Designing a small binder for an allene oxide cyclase barrel-like protein

A tyrosine on a loop marks this site on the target, an allene oxide cyclase barrel-like domain-containing protein from Sporomusaceae. The binder is a helical miniprotein of 69 residues. All structures and outcomes here are predictions from a model, and none has been checked by experiment.

Target sequence: MVNKSPAAAQTLQFEVTNYIVSSEWLPVEDEDGHVLGVQKREGNAVFTNRENAKYSFVGAFDVPYGRDGIANGYTKLDFADGSVIMLAWTSALPWVDGQLPSNKGQGTIIKGTGRFEGIRGTSVFSGRQLKPASQDPKFTAVANVTLTYTLP

Starting binder: EYAWGGAEPMTLILKEIVENTFPPDDPEAQQILALLDDALDEIAGADDPDAVFRRAGRAFLAFYRRKRQ

Co-folded model of the target and the binder:
């Protein structure tokens, strides 16, 4: 009988230029400039292995003024062969005076289909807005994401 | 060096709230949008863009609360 080694962890990295497709905001009314909202974004994820996937997310954003915010959400990667990866994530929204908005966070792979059936793993990511909001009403950002995962 | 974040994008978010919540022909909504536009122009050259935003943010909240009564 030949024992099979446990599946080795694999890593995928992608970059995605992404933009807002919809958003809704409400003032929290506890302090000036504190807003709570939801935002959807889309983009094309380009992996280091040269594969592409359609990238989309929906997130809930808690954005105070003058201090760090936080967001939580879900990302979907749609691959050309119809395979899907779903992520659940949490992101810090650091307040850095004099810099464009940025984010940094981590997530968990919550679902995979097709060639990703049974996928388990995590993500780490960072992103930044590319231009001032007045120059880019879609709030285009670039994100870099590393997935670390196993398959059964 | 001039800060591009914070005051500008938050002011734009407040404008979005007004535009999405109130009719475009509401004169009070038009007034607060004009105030927010003036704040955006002032932020671009301000020594203290945070102070400009906080003043506009207070005016926005007063408007928002008044409209919801």
């Amino acid at each position: 009988m030949v024992n099979k080694s446990p599946a080795a962890a694999q890593t995928l990295q992608f970059e995605v230029t992404n933009y807002i497709v919809s958003s809704e905001w409400l003032p929290v009314e506890d302090e000036d400039g504190h807003v709570l909202g939801v935002q959807k974004r889309e983009g094309n994820a380009v992996f280091t292995n040269r594969e592409n996937a359609k990238y989309s997310f929906v997130g809930a954003f808690d954005v105070p003024y003058g201090r760090d915010g936080i967001a939580n959400g879900y990302t979907k990667l749609d691959f050309a062969d119809g395979s899907v990866i779903m992520l659940a994530w949490t992101s810090a929204l650091p307040w850095v005076d004099g810099q464009l908005p940025s984010n940094k966070g981590q997530g968990t792979i919550i679902k995979g289909t097709g060639r990703f059936e049974g996928i388990r793993g995590t993500s780490v990511f960072s992103g930044r807005q590319l231009k001032p909001a007045s120059q880019d009403p879609k709030f285009t950002a670039v994100a870099n994401v590393t997935l670390t995962y196993t398959l059964p | 060096e001039y800060a591009w974040g914070g005051a500008e994008p938050m002011t734009l978010i407040l404008k979005e709230i007004v535009e999405n919540t109130f009719p475009p022909d509401d004169p009070e909504a038009q007034q607060i949008l004009a105030l927010l536009d003036d704040a955006l122009d002032e932020i671009a050259g301000a020594d203290d863009p945070d102070a400009v935003f906080r003043r506009a943010g207070r005016a926005f909240l007063a408007f928002y609360r008044r409209k919801r009564q």

Mutations always refer to the binder. Each variant is made from the current lead, initially the starting binder, and compared with it.

Binder Y2, in the N-terminal loop, has no steady target contact. What does Y2F do?

Prediction: The ranking is essentially unchanged, and the lead stays. F2 rests against target P101, but the hydroxyl seems to matter little.

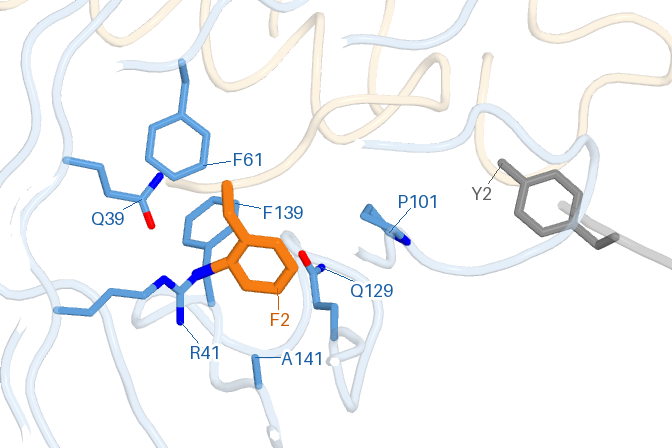
Y2F near target P101 and F139, with the old side chain gray, the new one orange and target residues blue. Only one of the repeated predictions is pictured each time, with dashes for its possible hydrogen bonds; only those that persist from model to model count as bonds in the text.

In the binder's third helix, D50 packs against and hydrogen-bonds to target Y65, while R58 forms a salt bridge with target D32. How do D50W and R58K fare together?

Prediction: The variant ranks lower, with no reliable pose. Lysine keeps the charge, so crowding by tryptophan is a plausible cause, though untested alone.

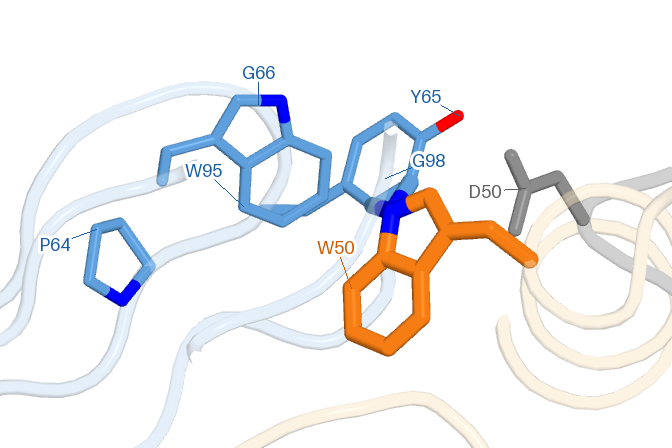
D50W with target P64, Y65 and W95.

Binder loop residue G6 grazes target Y65 and W95. What follows from G6D?

Prediction: Computed binding drops sharply, and the model cannot place the binder confidently. A carboxylate may be unwelcome beside these aromatic rings.

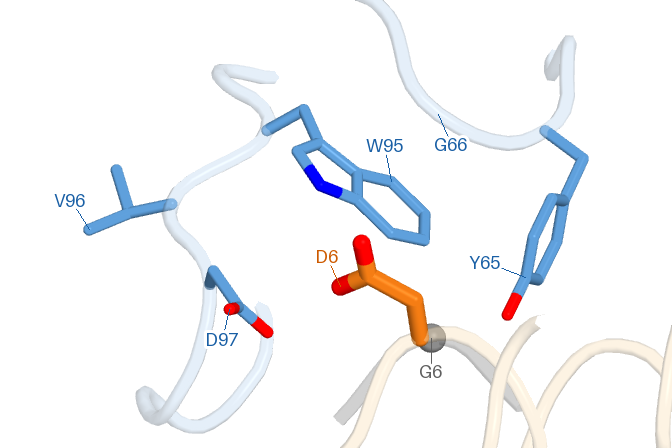
G6D with target Y65, W95 and D97.

In the binder's first helix, P9 contacts target F139, and M10 lies against target G33, V35, V63 and Y65. Binder G6 and P49 only brush target Y65. What about G6S, P9S, M10F and P49R?

Prediction: The effect is negative, and the pose is uncertain. No single mutation can be blamed.

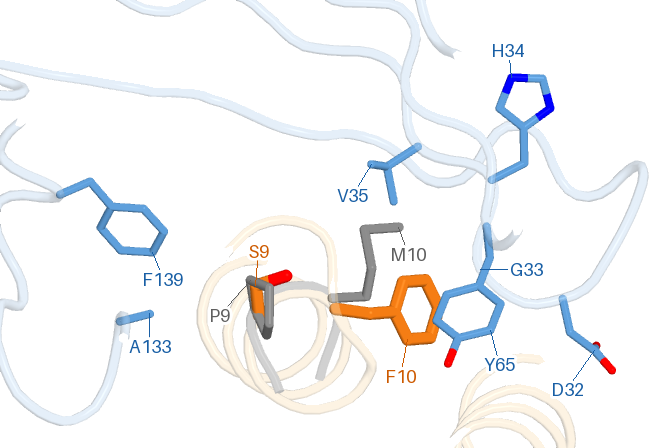
M10F and P9S with target V35, Y65 and F139.

Binder Y2 lacks a steady partner, and G57, in the third helix, hardly reaches target D32. What happens with Y2F and G57D?

Prediction: The variant ranks higher and becomes the current lead. F2 meets target P132, and D57 hydrogen-bonds to the backbone of target G33, although binder M10 and L61 lose some packing. Since Y2F alone was neutral, the new hydrogen bond may be responsible, outweighing repulsion from target D32.

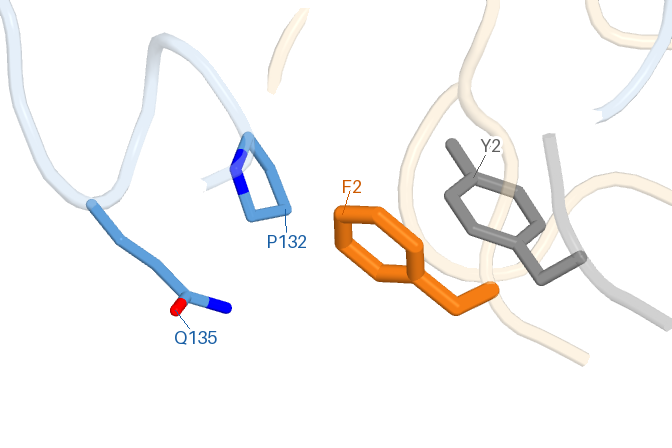
Y2F with target P132 and Q135.

Binder E16 hydrogen-bonds to target S23, and R68 pairs with target E29. Binder A7 lightly touches target Y65 and W95, and L61 skims target P27, E29 and D32. How does the combination A7F, E16V, L61V and R68A rank?

Prediction: It ranks far lower, without a dependable pose. Valine and alanine cannot make those polar links, which may explain part of the loss.

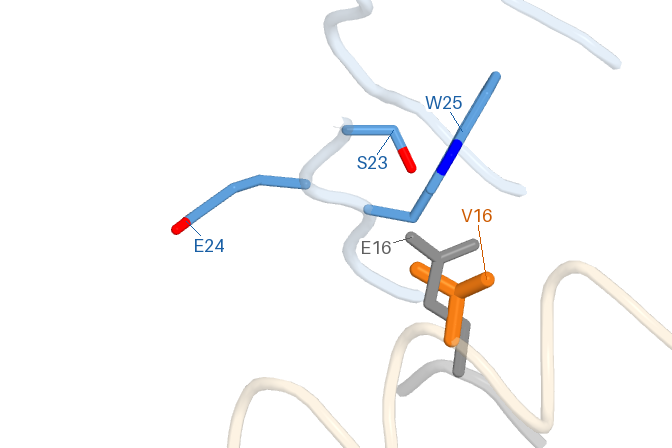
E16V with target S23, E24 and W25.

Binder W4 lies on target G98, Q99 and L100, and D50 holds target Y65. Binder G6 grazes target W95, as N20 does target S23 and E24. What comes of W4F, G6N, N20G and D50S?

Prediction: Computed binding holds about level, so the lead stays. F4 and G20 have no steady contacts, N6 makes only glancing ones, and S50 preserves the hold on target Y65. Position 50 apparently needs no charge, and position 6 need not be glycine.

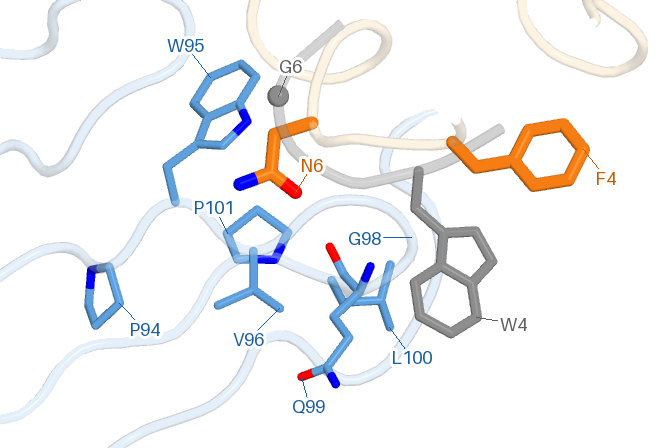
W4F and G6N with target W95, Q99, L100 and P101.

Binder A7 sits lightly against target Y65 and W95, and E16 bonds to target S23. What is the effect of A7K with E16A?

Prediction: It is strongly negative, and no convincing pose emerges. Again position 7 grows while E16 is lost, so crowding and a missing hydrogen bond cannot be separated.

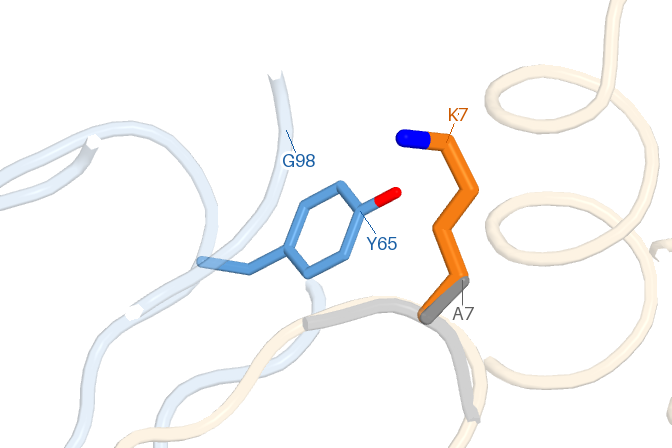
A7K with target Y65 and G98.

Binder E8 hydrogen-bonds to target A133 and S134, and D50 to target Y65. Binder G6 and R58 just reach target W95 and D32, respectively. Where do G6V, E8D, D50H and R58W leave the design?

Prediction: It ranks much lower, with an unresolved pose. The shorter aspartate may miss its partners, but any of the larger side chains could also interfere.

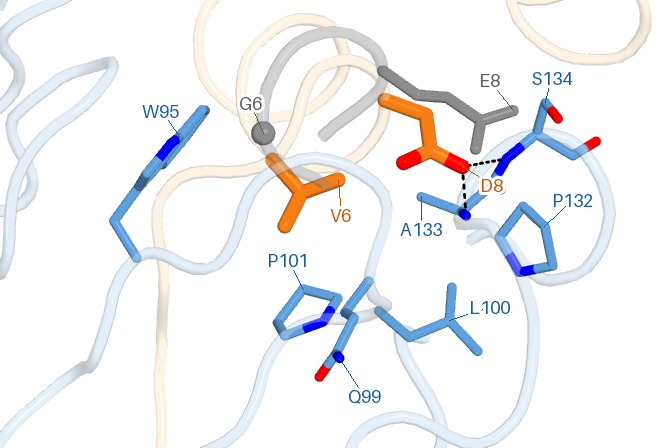
E8D and G6V with target W95, A133 and S134.

Binder F60, in the third helix, packs against target P27. What does F60L do?

Prediction: Computed binding goes down steeply, and confidence in the pose is lost. Aromatic faces pair well with proline rings, and leucine probably cannot reproduce that fit or support the binder's helices as well.

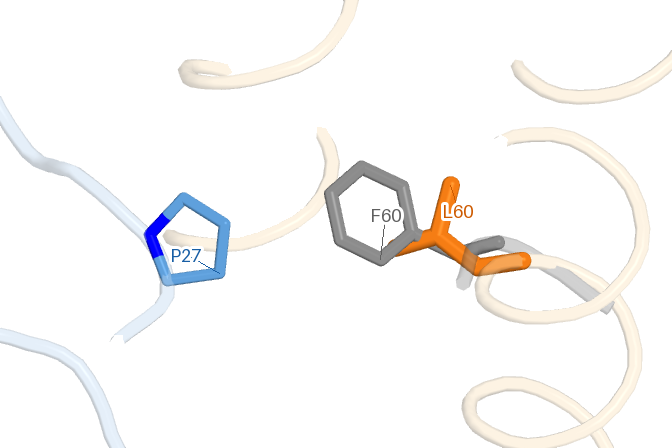
F60L with target P27.

Binder F2 rests on target P132. How does F2S compare?

Prediction: It ranks about the same, and the lead is retained. S2 only skims target G98, so the ring seems dispensable in this design.

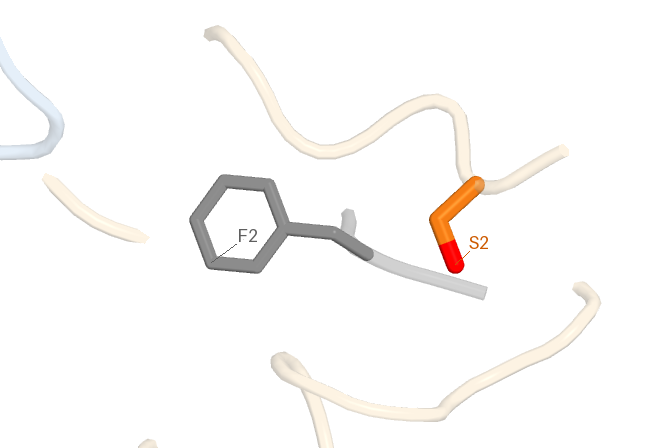
F2S, with no target residue close enough to be drawn.

Binder I17 covers target W25, L26 and P27. Binder D50, D57 and R68 make polar links to target Y65, G33 and E29, respectively. What results from I17D, D50Y, D57N and R68H?

Prediction: The effect is heavily negative, with no trustworthy pose. Burying a charge on a hydrophobic patch is a likely cost, though the other mutations may contribute.

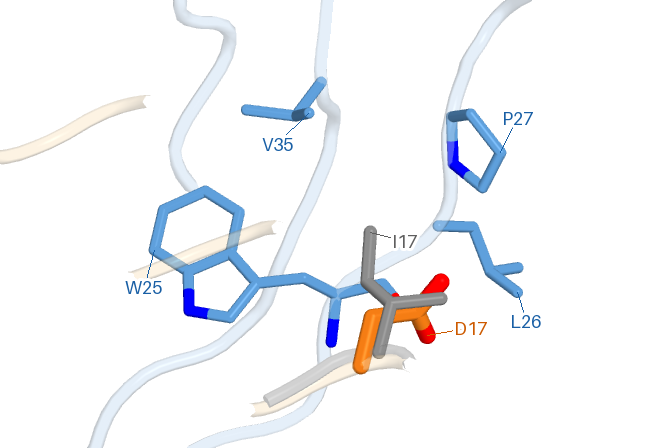
I17D with target W25, L26 and P27.

Binder I17 spans that same patch, and R65 forms a salt bridge with target E29. What about I17A and R65H?

Prediction: Computed binding goes down. A17 reaches only target W25, H65 keeps a hydrogen bond to target E29, and binder R68 loses its salt bridge. New contacts from binder E16, N20 and L61 apparently do not compensate.

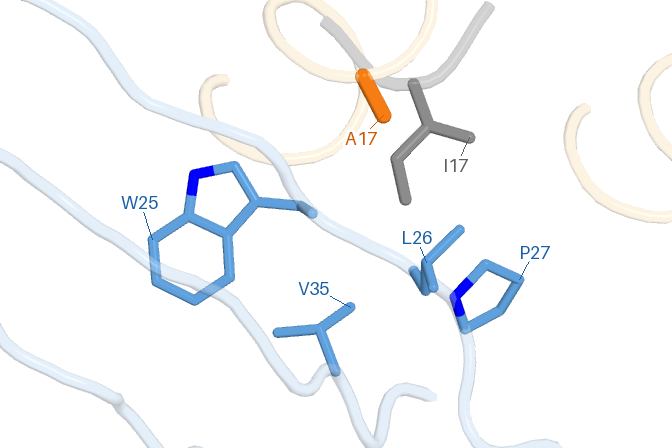
I17A with target W25, L26 and P27.

Binder G5 makes a backbone hydrogen bond with target Q99. What happens with G5F?

Prediction: The effect is positive, and this variant becomes the current lead. F5 nestles among target W25, V63, L93 and W95, probably filling a hydrophobic pocket that glycine left empty. Binder F2 also gains target L130 and K131, and W4 gains target N103.

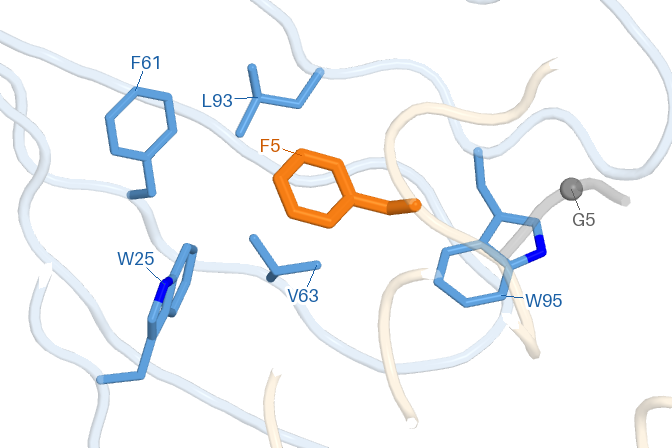
G5F with target W25, F61, V63, L93 and W95.

Binder R68, near the C-terminus, is salt-bridged to target E29. How does R68F fare?

Prediction: It ranks far lower. F68 finds no steady partner, and the lost charge pair is the likely cause. Distant binder F2 also loses its packing, which the local change does not readily explain.

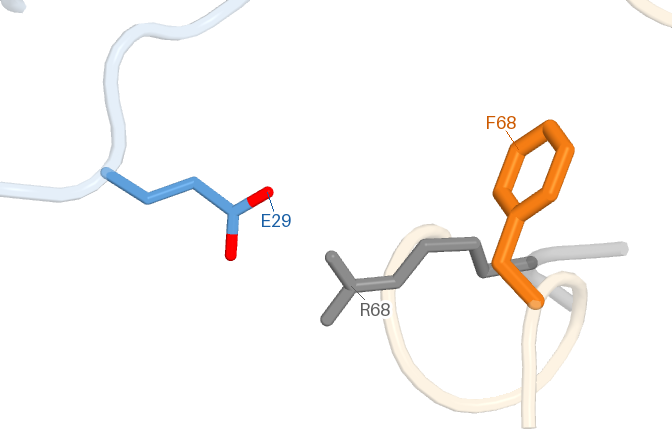
R68F with target E29.

Binder W4 now contacts target P101, N103 and Q129, while P9 brushes target A133 and F139. Binder M10 lies on target V35, V63 and Y65, and D50 bonds to target Y65. What do W4F, P9S, M10F and D50S do?

Prediction: Computed binding goes up, making this the current lead. F4 packs against target S102, N103, G127, R128, Q129 and A141, and forms a backbone hydrogen bond with target L100. F10 adds target P64 and L100, while S9 and S50 keep their predecessors' contacts. All four mutations appeared earlier in neutral or losing variants, so their value may depend on context, perhaps on F5 anchoring the loop. None can be credited alone.

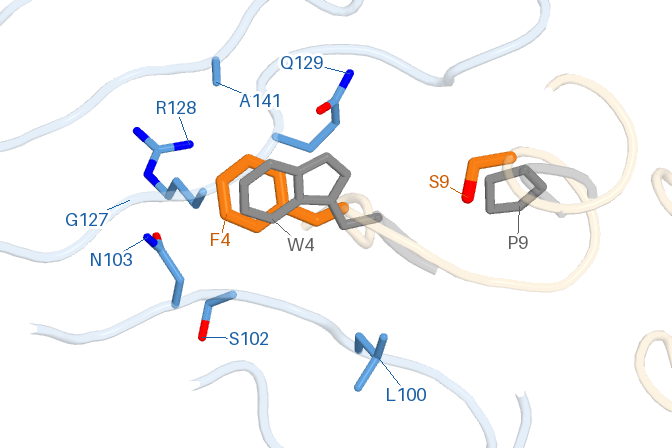
W4F and P9S with target L100, N103, Q129 and A141.

This lead is the best design overall. It carries Y2F, W4F, G5F, P9S, M10F, D50S and G57D, ranks far above the start and has a confidently predicted interface.

Final binder: EFAFFGAESFTLILKEIVENTFPPDDPEAQQILALLDDALDEIAGADDPSAVFRRADRAFLAFYRRKRQ

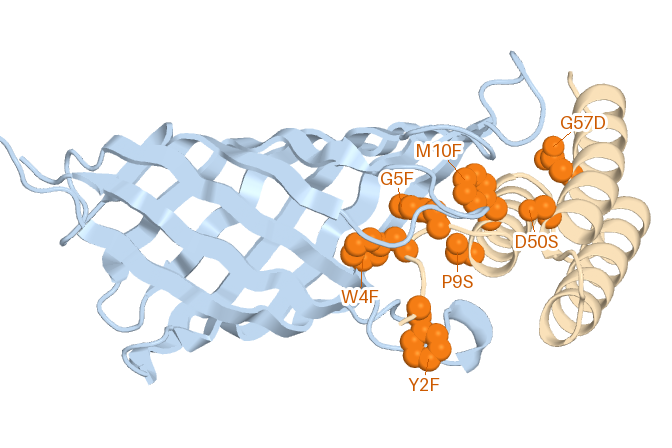
The final complex, with the target pale blue, the binder pale orange and side chains that differ from the start as orange spheres.

The predictions favor an aromatic side chain at binder position 5, in the pocket lined by target W25, F61, V63, L93 and L100, with phenylalanines at 4 and 10 as compatible neighbors. Along target W25 to P27, they favor hydrophobic I13 and I17 and aromatic F60 on the binder.

Among polar contacts, they favor binder R68, alongside R65, facing target E29, as well as D57 at the backbone of target G33 and a small hydrogen-bonding residue at 50 beside target Y65. Binder E8 and E16 look worth keeping for target S134 and S23, though neither was changed alone. Position 2 seems tolerant. The clearest mutations to avoid are G6D, F60L and R68F, while rings at 50, larger residues at 7 and small or charged residues at 17 are suspect on the weaker evidence of combined changes.